User: An arginine on a helix of my target forms the only salt bridge with my nanobody. The target is the UPF0125 protein A3F41_02330 from Pseudomonadota.

Target sequence: MISVTVAYATRDKQVEIPVSIAKNATVALAIRRSGILALFPEIELATATVGIYGRRVVLDDALTTGDRVEIYRPLSVDPKRARVLRAGRTRAKTSPKPGDDHPTRVV

Starting nanobody: QWQLVESGGGLVQAGGSLRLSCTASGFSLSIYAVGWYRQTAGNEREWVAFINTQGSTLYADSVKGRFTISRDNAKNTVYLQMNSLKPEDTAVYYCAAFDDDDPKASWGQGTPVTVSS

Here is the predicted structure of the unmutated complex.
Amino acid sequence: MISVTVAYATRDKQVEIPVSIAKNATVALAIRRSGILALFPEIELATATVGIYGRRVVLDDALTTGDRVEIYRPLSVDPKRARVLRAGRTRAKTSPKPGDDHPTRVV
Amino acid sequence: QWQLVESGGGLVQAGGSLRLSCTASGFSLSIYAVGWYRQTAGNEREWVAFINTQGSTLYADSVKGRFTISRDNAKNTVYLQMNSLKPEDTAVYYCAAFDDDDPKASWGQGTPVTVSS
């Protein structure tokens, strides 16, 4: 296991989340395991720009213990990335799908 | 089927404490990140606290030092301990679970909290 940090900053918030992952894990895996995508639904991982200590990297790059994985703010608005939280705002509802990973909301 | 149920809300005096529970049924909560959110009438939900699958926690600035999120995987439950409650903490509180392999959310029905002055 290696220890890395996943970081993201908006205008109003800056967060860093420590993550333990397998030593052969990728940048993408560290980001997913951190849970940061749940906190910031505007991040679409497939199109995100990421770096390590200010150097741009790709999602498939390997990691070393002590790496700080940085997710940069999107260059343009991604209105579709809100499918998880924005669609559920105020009305708190998830739709069932094939694979059944989104339970029906209990009224 | 897959459900999240919030409980533990109620009426409490300012300065008091409540512990909210978010219990999953139909699935194991241990593999999901969990967030607590709250909502007042006419406003969007506000993020309050977050815990990932490895136990790392984050808090909104408005609740730091007063609220503590924790998980008990044996009981399939995530808790929000709310201390030093203020009238502005009055809201309906929701938990949501997020899959770290595929970002998606499941929401509970909410548990109302009223803090009187």

What surrounds that arginine?

Reply: It is target R33, paired with binder D100 in CDR3, counting sequentially along each chain rather than by an antibody scheme. The site continues through target S34, G35, A38 and L39 and takes in a strand from V15 to S20. The binder's CDR2 touches both stretches. Every structure and outcome here is a computed prediction, with no experimental confirmation.

User: Tell me if S56F in the binder compromises binding.

Reply: It doesn't; it is predicted to strengthen it. In CDR2, S56 hydrogen-bonds to the backbone of target P18. Phenylalanine gives up that bond and lies against target I17 and P18, with a shift in pose. Covering these nonpolar strand residues is probably worth more than the lost bond. S56F is carried forward into the running best.

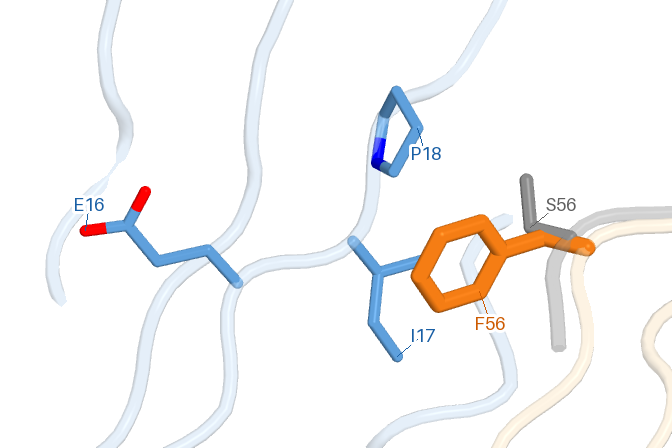
S56F beside target E16, I17 and P18, with the old side chain gray, the new one orange and target residues blue. Each close-up shows one of several predicted models, with close polar atoms joined by dashes; the text goes by what most predictions agree on, which may be fewer bonds.

User: Does F56N improve binding, or is it a liability?

Reply: It's a severe liability in the predictions. F56 rests on target I17 and P18, whereas the asparagine variant has no reliable placement. A small polar amide seems a poor replacement for a ring on this surface. F56 stays.

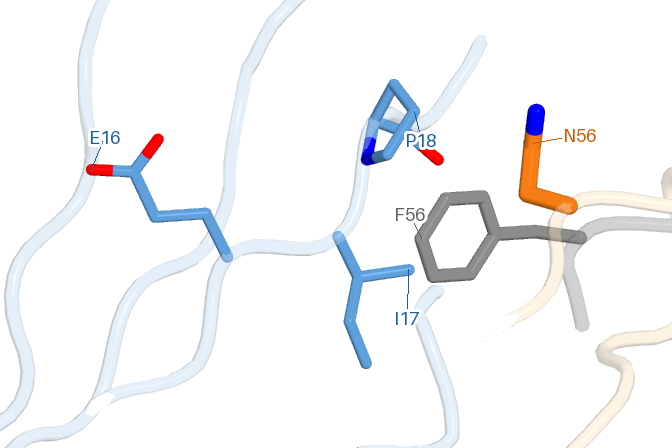
F56N, shown with target E16, I17 and P18.

User: Tell me whether Q54K affects how the binder binds the target.

Reply: It seems to: predicted binding weakens sharply. Q54 in CDR2 touches target V19 and S20 and hydrogen-bonds to the S20 backbone. With lysine, the pose is uncertain. Glutamine can both donate and accept hydrogen bonds, which may suit the strand better than a charged group that only donates. Q54 is kept.

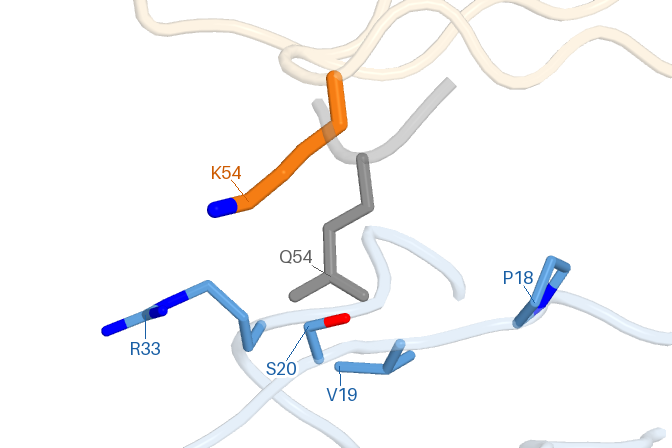
Q54K, shown with target P18, V19, S20 and R33.

User: Explain what F50I does to binding.

Reply: It greatly impairs modelled binding. F50 in CDR2 sits against target G35 and L39, and the isoleucine variant cannot be placed with confidence. Glycine has no side chain, so it may leave a surface that a flat ring covers better than a branched group does. The running best keeps F50.

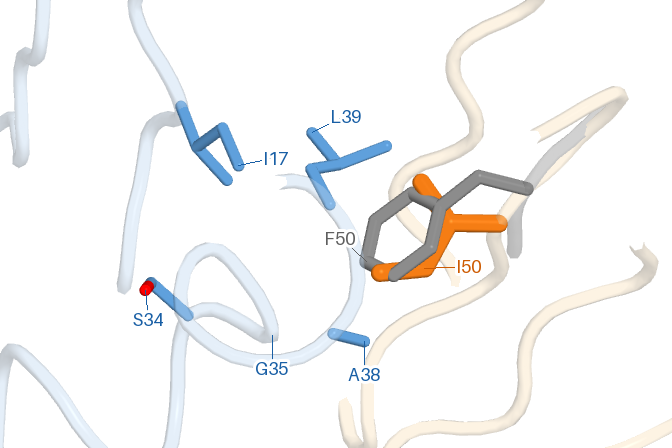
F50I, with target S34, G35, A38 and L39.

User: Does F50T improve complementarity at the interface?

Reply: No, computed binding is far worse. The ring's contacts with target G35 and L39 give way to an unresolved pose. Threonine is smaller and partly polar, so it probably covers little of this patch. The substitution is dropped.

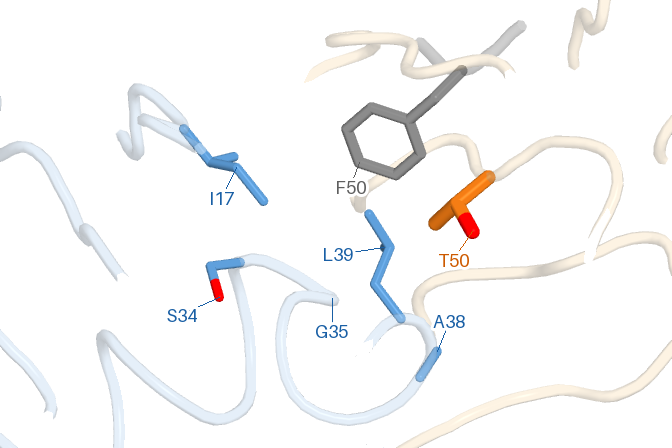
F50T, with target S34, G35, A38 and L39.

User: What is your verdict on F50L: a help, a hindrance, or neither?

Reply: A major hindrance, as predicted. Leucine keeps the hydrophobic character of F50, yet yields no dependable arrangement against target G35 and L39. Together with isoleucine, this suggests that the ring's size and shape matter as well as its hydrophobicity. F50 remains.

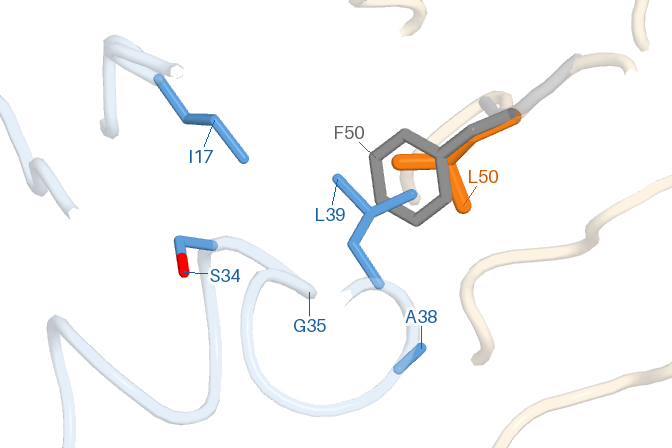
F50L laid onto the earlier design's pose, with target G35, A38 and L39.

User: Tell me if F56R compromises binding.

Reply: Yes, predicted binding is badly compromised. No trustworthy pose replaces the packing of F56 against target I17 and P18. Arginine has bulk, but its flexible chain and charged tip probably suit that nonpolar pair poorly. The running best is unchanged.

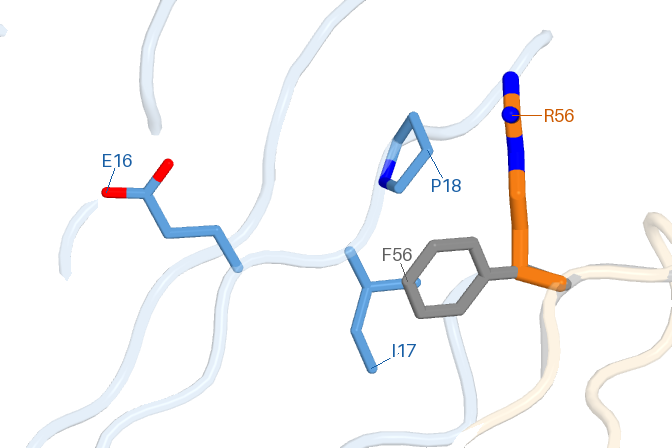
F56R laid onto the earlier design's pose, with target E16, I17 and P18.

User: Does K104P improve binding, or is it a liability?

Reply: It's a predicted liability. K104 in CDR3 has no consistent contact with the target, while proline just grazes target P98 in a shifted pose. The contacts don't explain the loss, though proline's restricted backbone could alter the loop's shape. K104 stays.

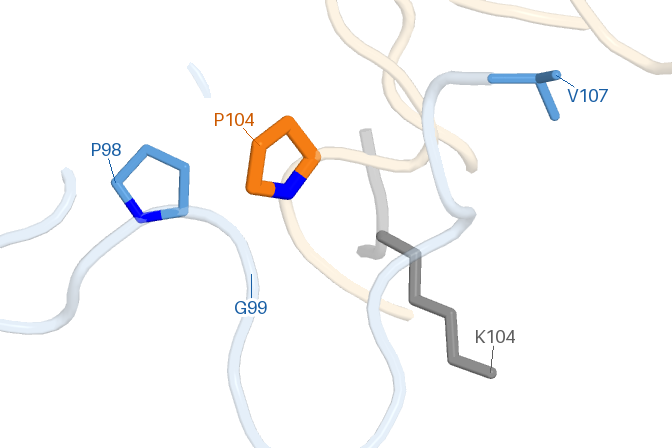
K104P, shown with target P98, G99 and V107.

User: Tell me whether N52G affects binding.

Reply: It seems to: modelled binding falls steeply. N52 in CDR2 hydrogen-bonds to the backbone of target S34, and with glycine the binder's position becomes doubtful. Removing the side chain may both cost an anchor and loosen the loop. N52 is retained.

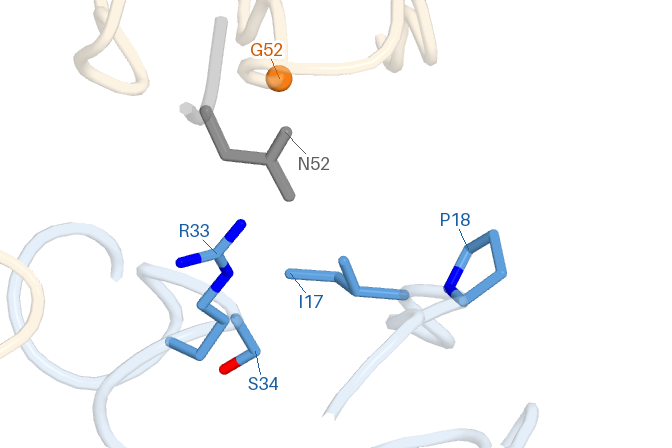
N52G, shown with target I17, P18, R33 and S34.

User: Explain what P103L does to binding.

Reply: It enhances predicted binding. P103 in CDR3 makes no lasting target contact, whereas leucine reaches target L37 as the pose adjusts. Two leucines meeting can bury nonpolar surface, which plausibly explains the gain, although freeing the backbone from proline might also contribute. L103 joins F56 in the running best.

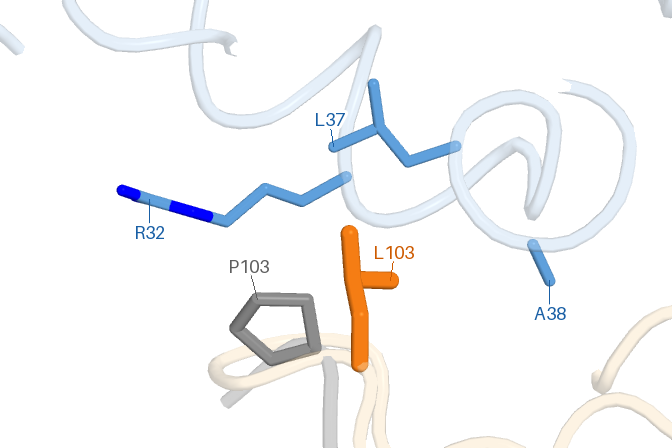
P103L, shown with target R32, L37 and A38.

User: Does D100E improve complementarity with the target?

Reply: Yes, computed binding improves. D100 in CDR3 forms a salt bridge with target R33. Glutamate keeps it and also lies against target R32 and R33, with some movement of the binder. Its extra methylene probably supplies reach and packing surface while preserving the charge. E100 is carried forward with F56 and L103.

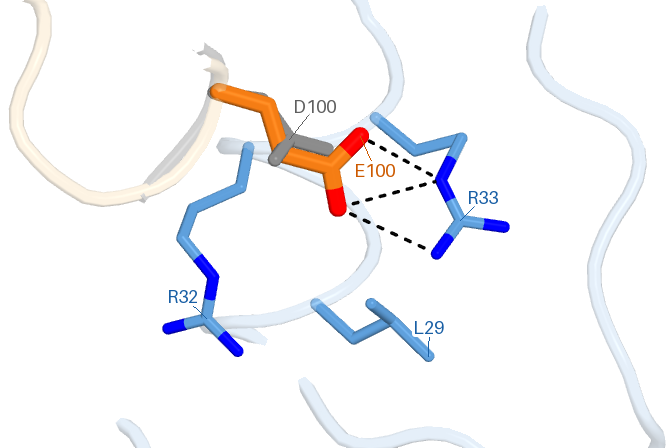
D100E, with the old binder laid onto the new pose beside target L29, R32 and R33.

User: Is F56D a help, a hindrance, or neither?

Reply: A large hindrance to predicted binding. Where F56 covers target I17 and P18, aspartate leaves no convincing pose. Burying a charge there is likely to be costly. The original serine is polar too, but its small size and hydrogen bond may make it more tolerable than asparagine, arginine or aspartate. F56 stays.

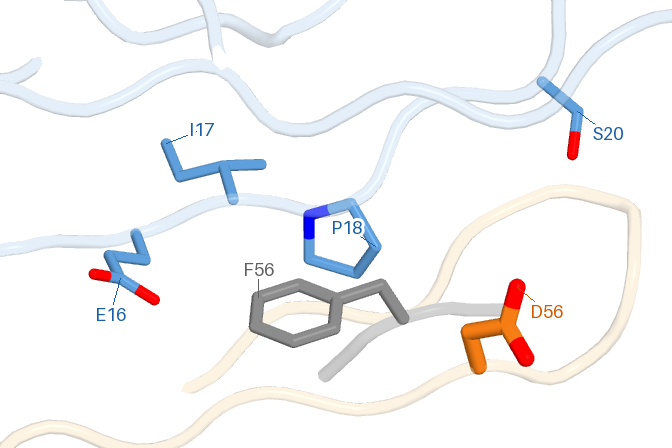
F56D, shown with target E16, I17, P18 and S20.

User: Tell me if F98G compromises binding.

Reply: Yes, binding is expected to weaken. F98 in CDR3 presses against target A38, which glycine hardly reaches. The pose moves and binder N52 gains packing against target S34, but this apparently does not make up for the missing ring. The running best keeps F98.

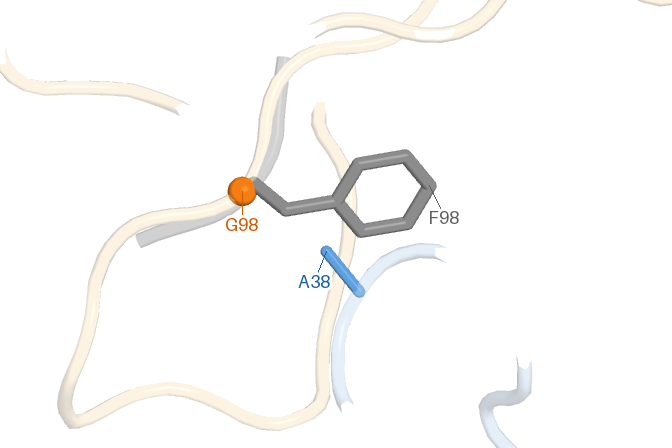
F98G, with the old binder laid onto the new pose beside target A38.

User: Does T53S improve binding, or is it a liability?

Reply: Neither; it's about neutral in the predictions. Threonine and serine at this CDR2 position both only brush target R33, although the pose shifts. The methyl group that distinguishes them seems to contribute little. With no clear gain, T53 stays.

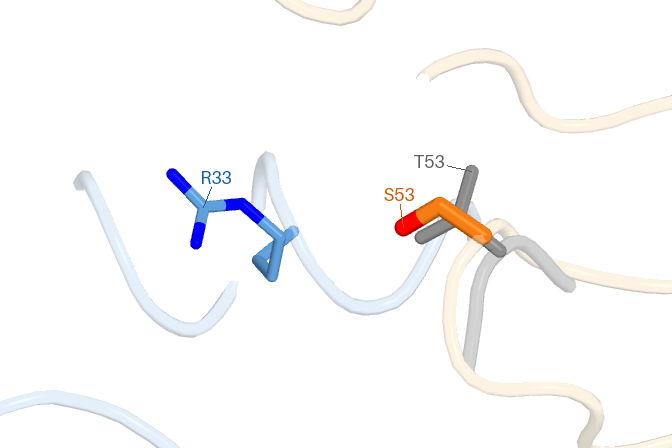
T53S, shown with target R33.

User: Tell me whether N52H affects how the binder binds.

Reply: It seems to: predicted binding is much weaker. Asparagine's hydrogen bond to the target S34 backbone is replaced by one from histidine to the target R33 backbone, plus packing against S34. The pose shifts, perhaps because the bulkier ring cannot fit where the amide does. The substitution is not kept.

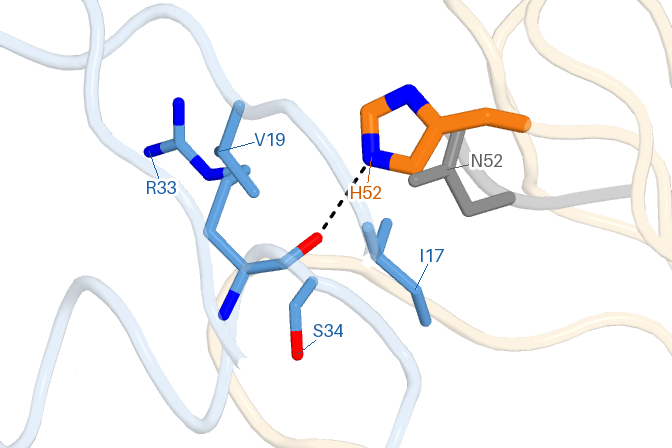
N52H, shown with target I17, V19, R33 and S34.

User: Explain what N52R does to binding.

Reply: It severely impairs computed binding. The bond to target S34 disappears, and arginine instead lies against target I17 and hydrogen-bonds to the P18 backbone in a different pose. The long side chain may be incompatible with the arrangement that suits the rest of the interface. N52 remains.

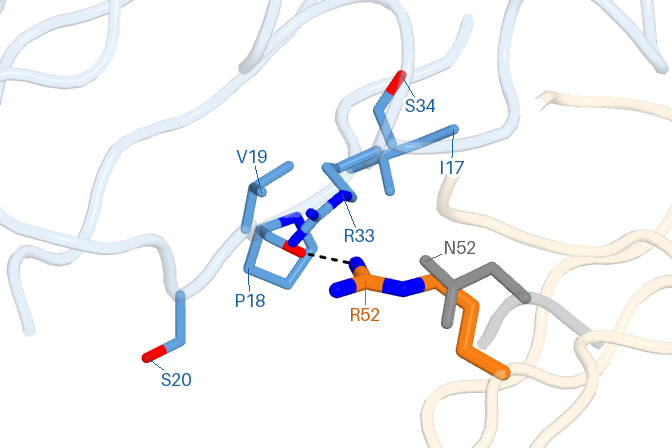
N52R, shown with target I17, P18, R33 and S34.

User: Does F50D improve complementarity at the interface?

Reply: No, modelled binding worsens greatly. The ring that covers target G35 and L39 is gone, and no reliable pose emerges. Aspartate's charge may add a penalty, but the uncharged replacements also fare badly, so loss of the ring is the likelier common cause. F50 is kept.

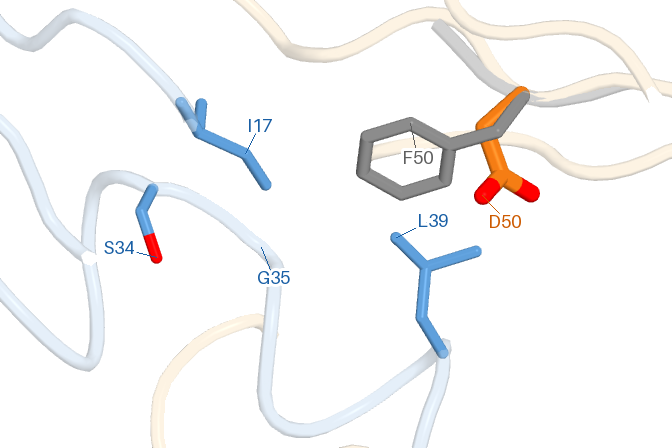
F50D laid onto the earlier design's pose, with target I17, S34, G35 and L39.

User: Give me your verdict on N52Q: a help, a hindrance, or neither?

Reply: A strong hindrance, according to the predictions. Glutamine preserves the hydrogen bond to the target S34 backbone and adds one to the target P18 backbone, in a shifted pose. These contacts alone don't explain the loss. The extra length may displace CDR2, which would fit a position where both smaller and larger residues do poorly. N52 stays.

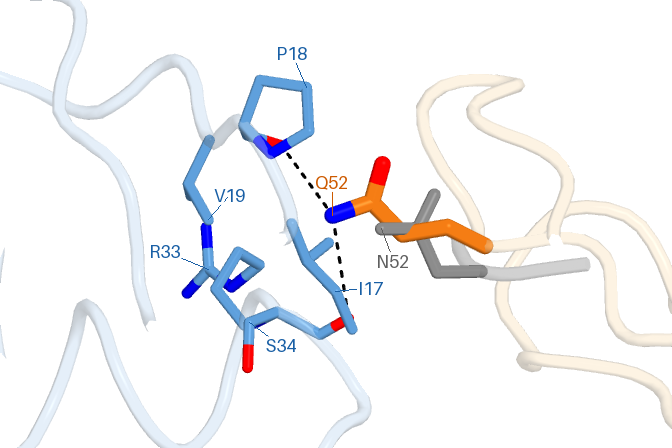
N52Q, shown with target P18, R33 and S34.

User: Which design is best overall?

Reply: The one carrying S56F, D100E and P103L. Its predicted binding is far better than the starting nanobody's, and its interface is modelled with confidence.

Final sequence: QWQLVESGGGLVQAGGSLRLSCTASGFSLSIYAVGWYRQTAGNEREWVAFINTQGFTLYADSVKGRFTISRDNAKNTVYLQMNSLKPEDTAVYYCAAFDEDDLKASWGQGTPVTVSS

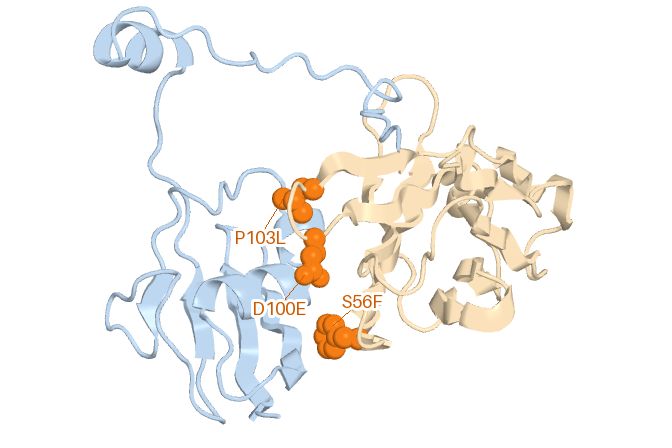
The whole final complex, with the target pale blue, the binder pale orange and side chains that differ from the start as orange spheres.

User: What does this target want from a binder?

Reply: In CDR2, the predictions favor two aromatic rings and two neutral amides. Binder F50 covers target G35 and L39, and binder F56 covers target I17 and P18. Binder N52 and Q54 hydrogen-bond to the target backbone at S34 and S20, respectively.

In CDR3, they favor nonpolar bulk, with F98 on target A38 and L103 on target L37, and the longer acid E100 against target R32 and R33. Binder D101 also forms a salt bridge with target R32, while binder W47 and L58 touch target L39 and V15, respectively, and binder W107 bonds to the backbone of the target's own D101. No variant tests those four binder positions.

The predictions argue against aliphatic or polar replacements for binder F50, asparagine or a charge at 56, lysine at 54, glycine at 98 and proline at 104. At 52 they favor keeping asparagine, even over a close relative that makes an additional hydrogen bond.